Engineer: The target is a DUF4160 domain-containing protein from Thermodesulfobacteriota, possibly just one domain of it. The site spans a helical stretch and the loops before it, and the binder is a nanobody, numbered sequentially along its chain.

Target: MTTKKRFQRIYKLELREEDHNPMHVHLSGNDVDVVISLESLKITQGEAPKSLIKKVILWLFEHREELIREWKKWNK

Starting binder: QVQLVETGGGLVQAGGSLRLSCAASGNTDDVLIRGWYRQAPGKQRELVAAINIYGRTKYADSVQGRFTISRDNAKNAVYLQMNSLTPEDTAVYFCNALALGPGEYVRPIAYWGQGTQVTVSS

In silico complex, binder last:
Amino acid sequence: MTTKKRFQRIYKLELREEDHNPMHVHLSGNDVDVVISLESLKITQGEAPKSLIKKVILWLFEHREELIREWKKWNK
Amino acid sequence: QVQLVETGGGLVQAGGSLRLSCAASGNTDDVLIRGWYRQAPGKQRELVAAINIYGRTKYADSVQGRFTISRDNAKNAVYLQMNSLTPEDTAVYFCNALALGPGEYVRPIAYWGQGTQVTVSS
């Protein structure tokens, strides 16, 4: 499990080692516990405040390919 | 809530160019990413190009340097300029928008056009 980015000081976006799951990242903190697909950038579990998820999705747009490469290293 | 209409597809000779247009209507205030995907017969739909609200762009490796995505915010339109076309570019091209839903807590919503055929003959 590796924190890749923090948002608004308290929310963490992380890659987690998971067996056989679709490529995804976790966004967690306070009232937020969300899973986001690296393939579609859609939330597959949970929900988040609009202002937070806007920033997260725009950040993922910039870093998606890097995160996919790292995912594949963990989940051969 | 968002409607997307593609135009500009057609038949073109290898080495030629086409420009695809995607007009968006409805409530586009929460659209974060616009893009183009394509699907050839027997293949999965693949990303071709995308542009975000800040003008940052991404391209598939197979089209880098030949295709250019652009937008016109006044017309609420996104374009794909396709140069140096080869038969491998033959596919149905779909425009796409990734938007936030209404409300304070949201899940992103993907909207798709109906597609436009591009056929590149040798």

Analyst: Every structure and binding outcome here is a computer prediction, with nothing measured. Each variant is compared with the reference, the best design so far, and substitutions are always in the binder.

Engineer: In CDR3, E104 makes a backbone-to-backbone hydrogen bond with target K50. What is the impact of E104D on binding strength?

Analyst: Predicted strength is about the same, so the starting design remains the reference. Aspartate keeps the bond, which probably cares little about side-chain length.

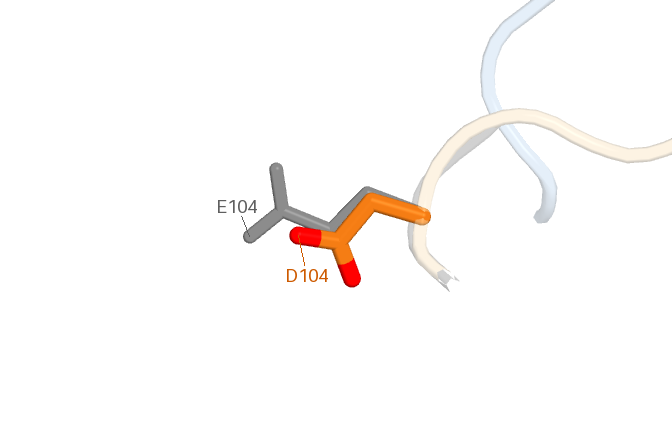
E104D, with no target residue near enough to draw; close-ups show old side chains gray, new ones orange and target residues blue. Dashes in these pictures mark polar contacts in a single prediction; some don't hold up in repeat predictions, and the text doesn't count them.

Engineer: L32 packs against target K54 and I57. Binder K58 touches target F61, bonds to E62's backbone and forms a salt bridge with E65. V106 bonds to target A48's backbone and rests on K50. Is L32D with K58M and V106D a gain, a loss or neutral?

Analyst: A large predicted loss, with no reliable bound structure. Charging two hydrophobic contacts and removing a salt bridge could each be costly, but their effects can't be separated.

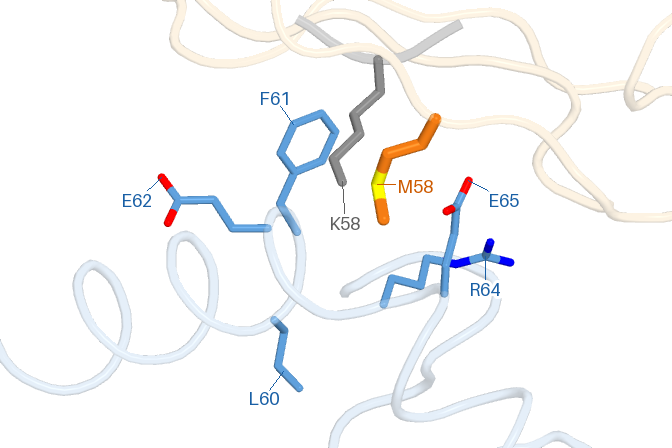
K58M with target L60, F61, E62, R64 and E65.

Engineer: Does L32F alone, changing that CDR1 contact with target K54 and I57, hurt binding?

Analyst: Yes, it is predicted to hurt, and the binder's placement becomes uncertain. Phenylalanine is still hydrophobic, so its rigid ring may simply fit the helix less well.

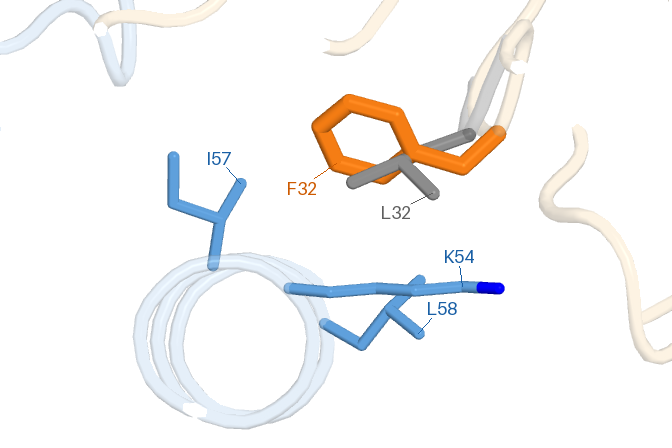
L32F with target K54, I57 and L58.

Engineer: Back to V106, which lies against target A48 and K50. For deciding what to keep, should V106L bind worse than the reference?

Analyst: Yes, it is expected to bind worse, and no convincing complex emerges. Valine's compact, beta-branched shape may help hold the backbone extended for bonding to the target.

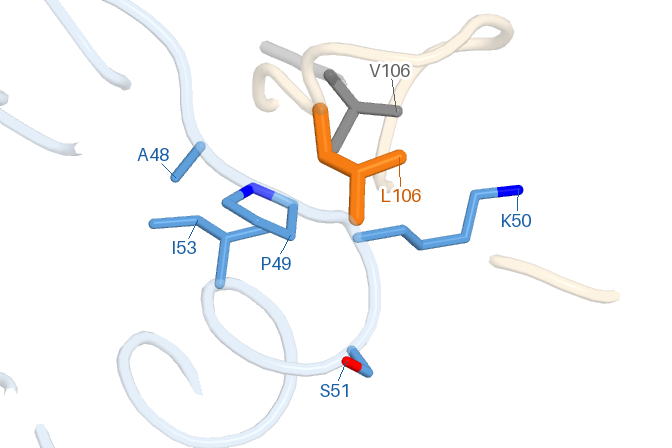
V106L laid onto the earlier design's pose, with target A48, P49, K50, S51 and I53.

Engineer: L32 touches target K54 and I57, N52 touches target L58 and F61, and L98 touches target L41. Is binding lost with L32W, N52I and L98F together?

Analyst: Yes, predicted binding declines sharply, leaving no trustworthy arrangement. Crowding is plausible and would agree with L32F, though no single substitution can be blamed.

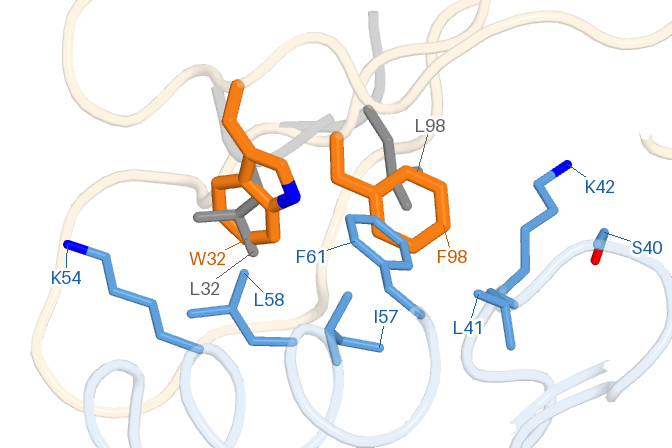
L98F and L32W with target S40, L41, K42, K54, I57, L58 and F61.

Engineer: Y54 in CDR2 rests on target L58. What happens to affinity with Y54W?

Analyst: Computed affinity holds steady. Tryptophan touches the same leucine, suggesting there is room for a larger ring but little for it to add.

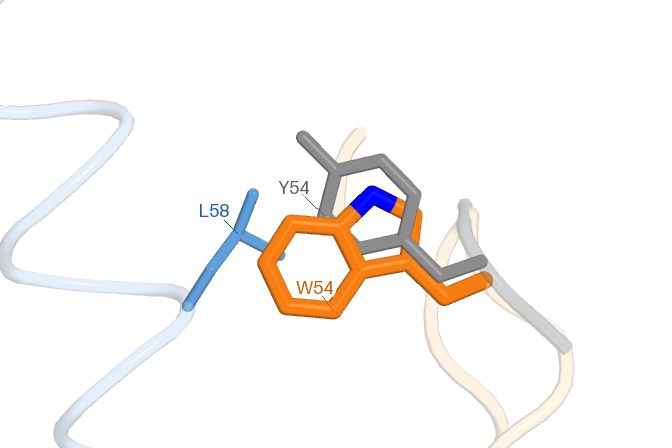
Y54W with target L58.

Engineer: I51 only grazes target F61. How does I51V affect binding strength?

Analyst: Modelled strength is essentially unaffected. Valine grazes it too, so the missing methyl group probably contributed little.

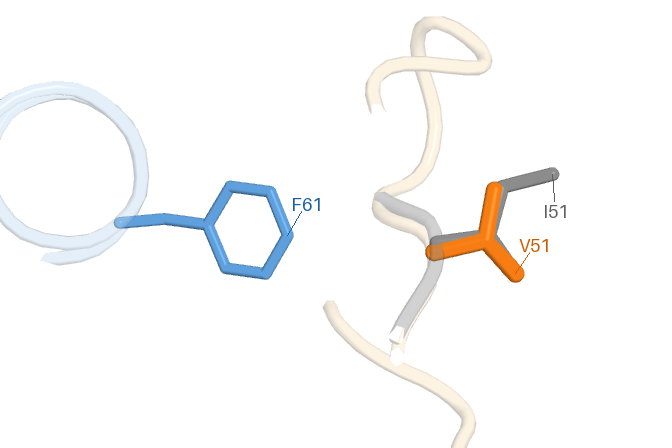
I51V with target F61.

Engineer: L98 in CDR3 sits against target L41. Would you label L98R a gain, a loss or neutral?

Analyst: A predicted loss, without a dependable binding position. Arginine brings length and charge to a hydrophobic contact, and the nearby target K42 may repel it.

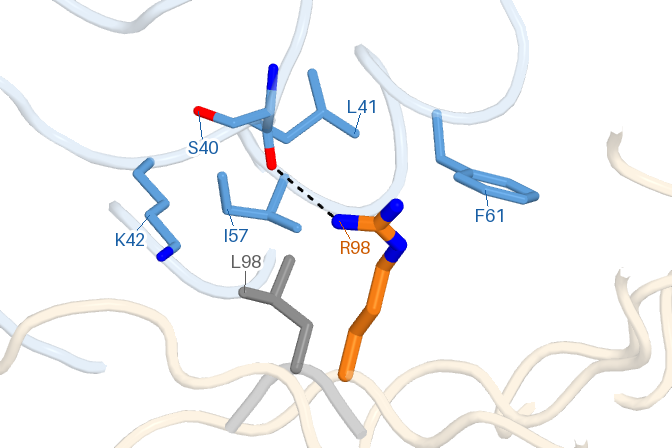
L98R with target S40, L41, K42, I57 and F61.

Engineer: Y54 touches target L58, and G103 brushes target K50. Y105 hydrogen-bonds to target D31 and covers E47, A48 and P49. Does combining Y54N, G103T and Y105T hurt?

Analyst: Yes, predicted binding suffers, and the complex is too uncertain to read contacts from. Losing two broad rings or glycine's flexibility could each explain it.

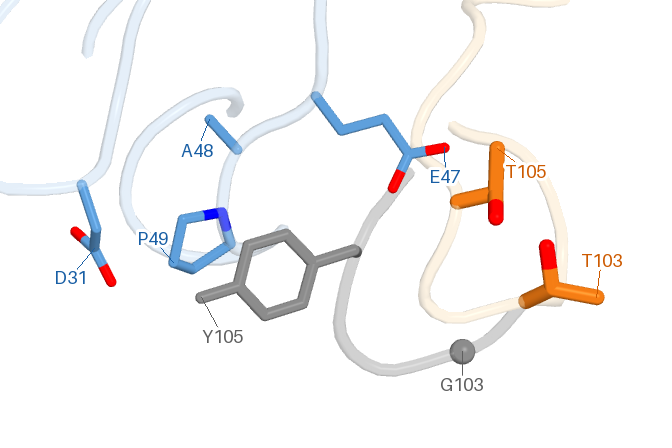
Y105T and G103T with target D31, E47, A48 and P49.

Engineer: D30 forms a salt bridge with target K50, L98 touches target L41, and V106 meets target A48 and K50. Should a variant with D30E, L98I and V106Y bind worse than the reference?

Analyst: Yes, worse by prediction, with no settled way of docking. The first two substitutions keep their chemistry, and V106L also loses ground, so tyrosine's bulk is a suspect, though unproven.

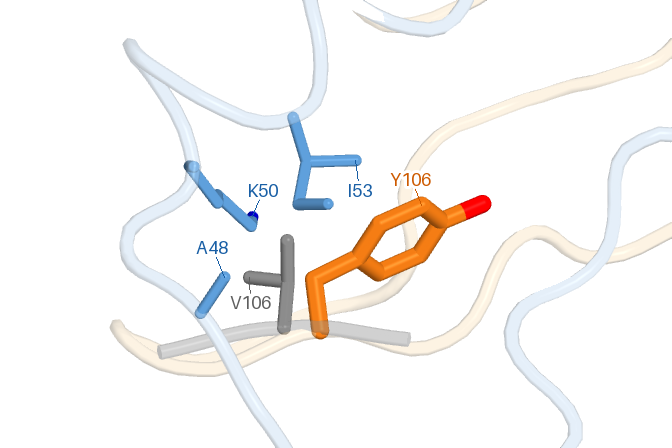
V106Y with target A48, K50 and I53.

Engineer: Is binding lost when Y54R replaces the ring lying on target L58?

Analyst: No, it is preserved in the prediction, and the reference stays. Arginine still touches that leucine and adds a salt bridge to target E62. Binder N52 gains a hydrogen bond to E62 while binder K58 loses its bond to that residue's backbone, so the changes may offset each other.

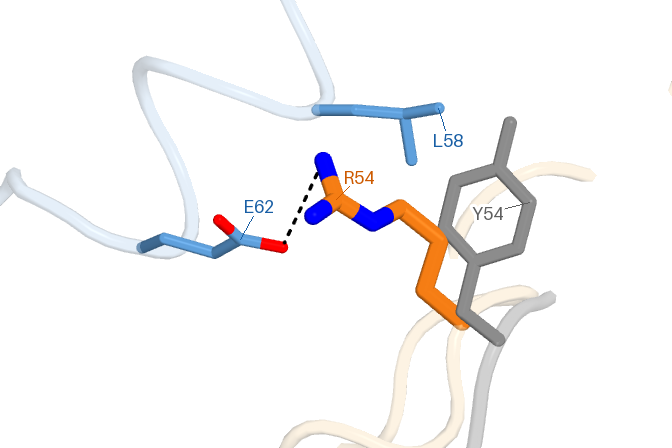
Y54R with target L58 and E62.

Engineer: Binder I53 touches target L58, E104 bonds to target K50's backbone, and Y105 meets target D31, E47, A48 and P49. What happens to affinity with I53M, E104D and Y105I?

Analyst: Predicted affinity rises, and this variant becomes the reference. M53 reaches target K54 as well as L58, D104 keeps its backbone bond, and I105 keeps the packing but gives up the bond to target D31.

Elsewhere in CDR3, L98 gains target I57 and G103 bonds to target K50, while R107 loses bonds to the backbone of target I43 and G46, and P108 leaves target K42. Since E104D alone is neutral, methionine's reach or a better-seated loop may be responsible, but neither is isolated.

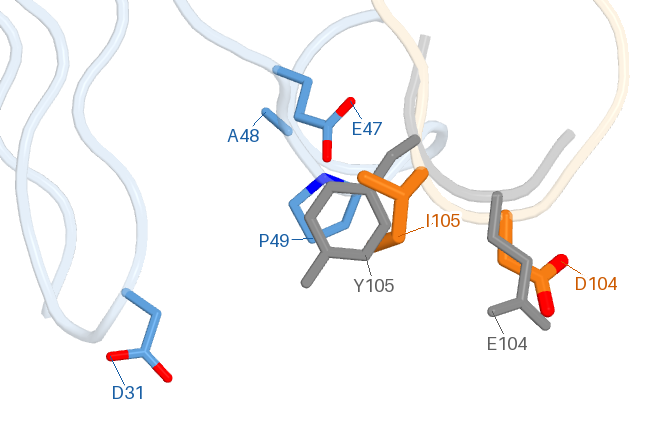
Y105I and E104D with target D31, E47, A48 and P49.

Engineer: In this reference, P108 lies against target I43, I53 and I57. What is the impact of P108T?

Analyst: Predicted binding strength increases, so P108T is carried forward too. Threonine packs against target K42 and I43 and hydrogen-bonds to I43's backbone. Proline has no hydrogen to donate, so that bond is a likely contributor.

Binder L100 and V106 pick up target I53, and A110 meets target K42. In exchange, L98 leaves target I57, and G101 and G103 lose their bonds to target K50.

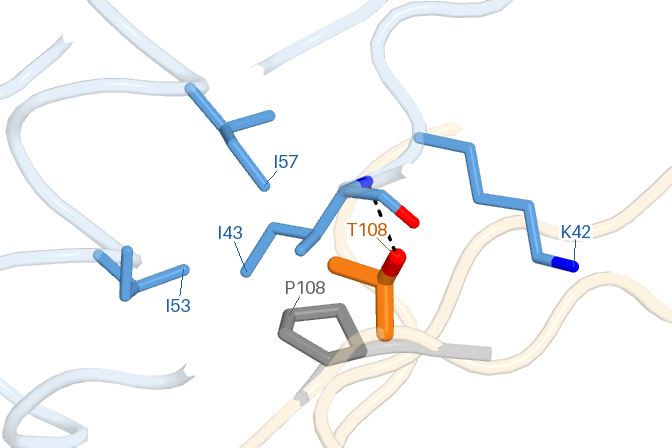
P108T with target K42, I43, I53 and I57.

Engineer: R56 forms a salt bridge with target E62, L98 now touches target L41 and K42, and T108 holds target K42 and I43. Is R56H with L98Y and T108I a gain, a loss or neutral?

Analyst: A large computed loss. H56 makes only a hydrogen bond to target E62, and Y98 touches target L41 and F61. I108 packs against target L41, I53 and I57 but lacks the backbone bond. Binder K58 also loses target E62, and N52 loses target F61. The added hydrophobic contacts apparently can't repay those losses, though the blame can't be apportioned.

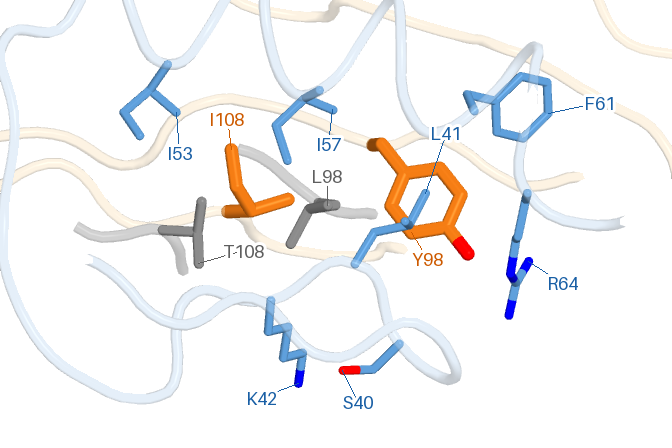
T108I and L98Y with target S40, L41, K42, I53, I57, F61 and R64.

Engineer: Does T108F alone, at that contact with target K42 and I43, hurt binding?

Analyst: Yes, the predicted damage is severe, and no credible bound structure remains. Phenylalanine has no hydroxyl to bond with and is probably too bulky here.

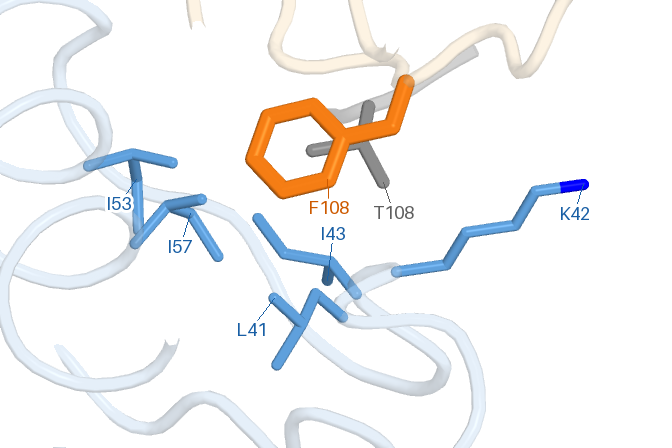
T108F with target L41, K42, I43, I53 and I57.

Engineer: D30 still pairs with target K50. Should we expect D30N to bind worse than the reference?

Analyst: No, it is predicted to bind about the same, and the reference stands. Asparagine makes only glancing contact, which suggests the salt bridge is worth little, perhaps because water competes for both charges.

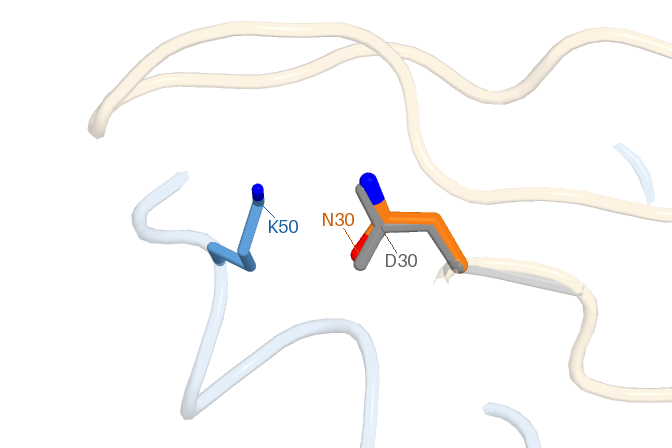
D30N with target K50.

Engineer: Which design comes out best overall?

Analyst: The one carrying I53M, E104D, Y105I and P108T. It is predicted to bind far better than the start, with a confidently modelled interface.

Its sequence: QVQLVETGGGLVQAGGSLRLSCAASGNTDDVLIRGWYRQAPGKQRELVAAINMYGRTKYADSVQGRFTISRDNAKNAVYLQMNSLTPEDTAVYFCNALALGPGDIVRTIAYWGQGTQVTVSS

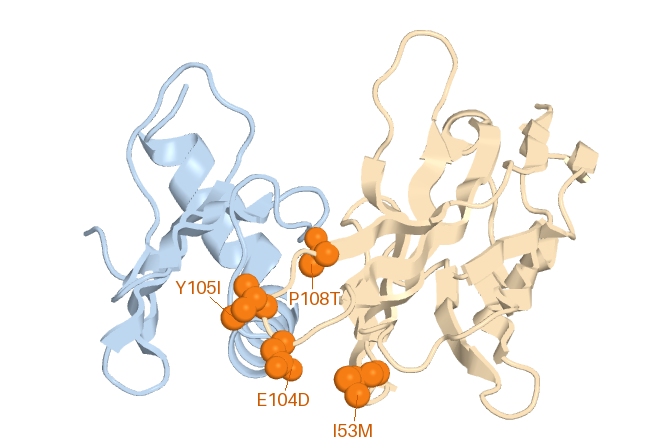
The whole final complex, target pale blue and binder pale orange, with side chains that differ from the start as orange spheres.

Engineer: So what does this target want from a binder?

Analyst: The predictions favor closely fitting, moderate-sized hydrophobic side chains: L32 against target K54 and I57, L98 against target L41, and V106 against target K50 and I53. CDR3 also bonds to the target's backbone, through binder positions 104 and 106 and a small, polar threonine at 108.

Along the helix, the best design covers target L58 and F61 with I33, N52, M53 and Y54, and sets R56 and K58 beside target E62. M53 and I105 are favored only as part of a combination, and the positive charges are never tested singly.

Binder positions 30, 51, 54 and 104 tolerate some change, and adding or removing a salt bridge need not shift predicted binding. The predictions argue against aromatic rings at binder positions 32 and 108, arginine at 98, and anything larger than valine at 106.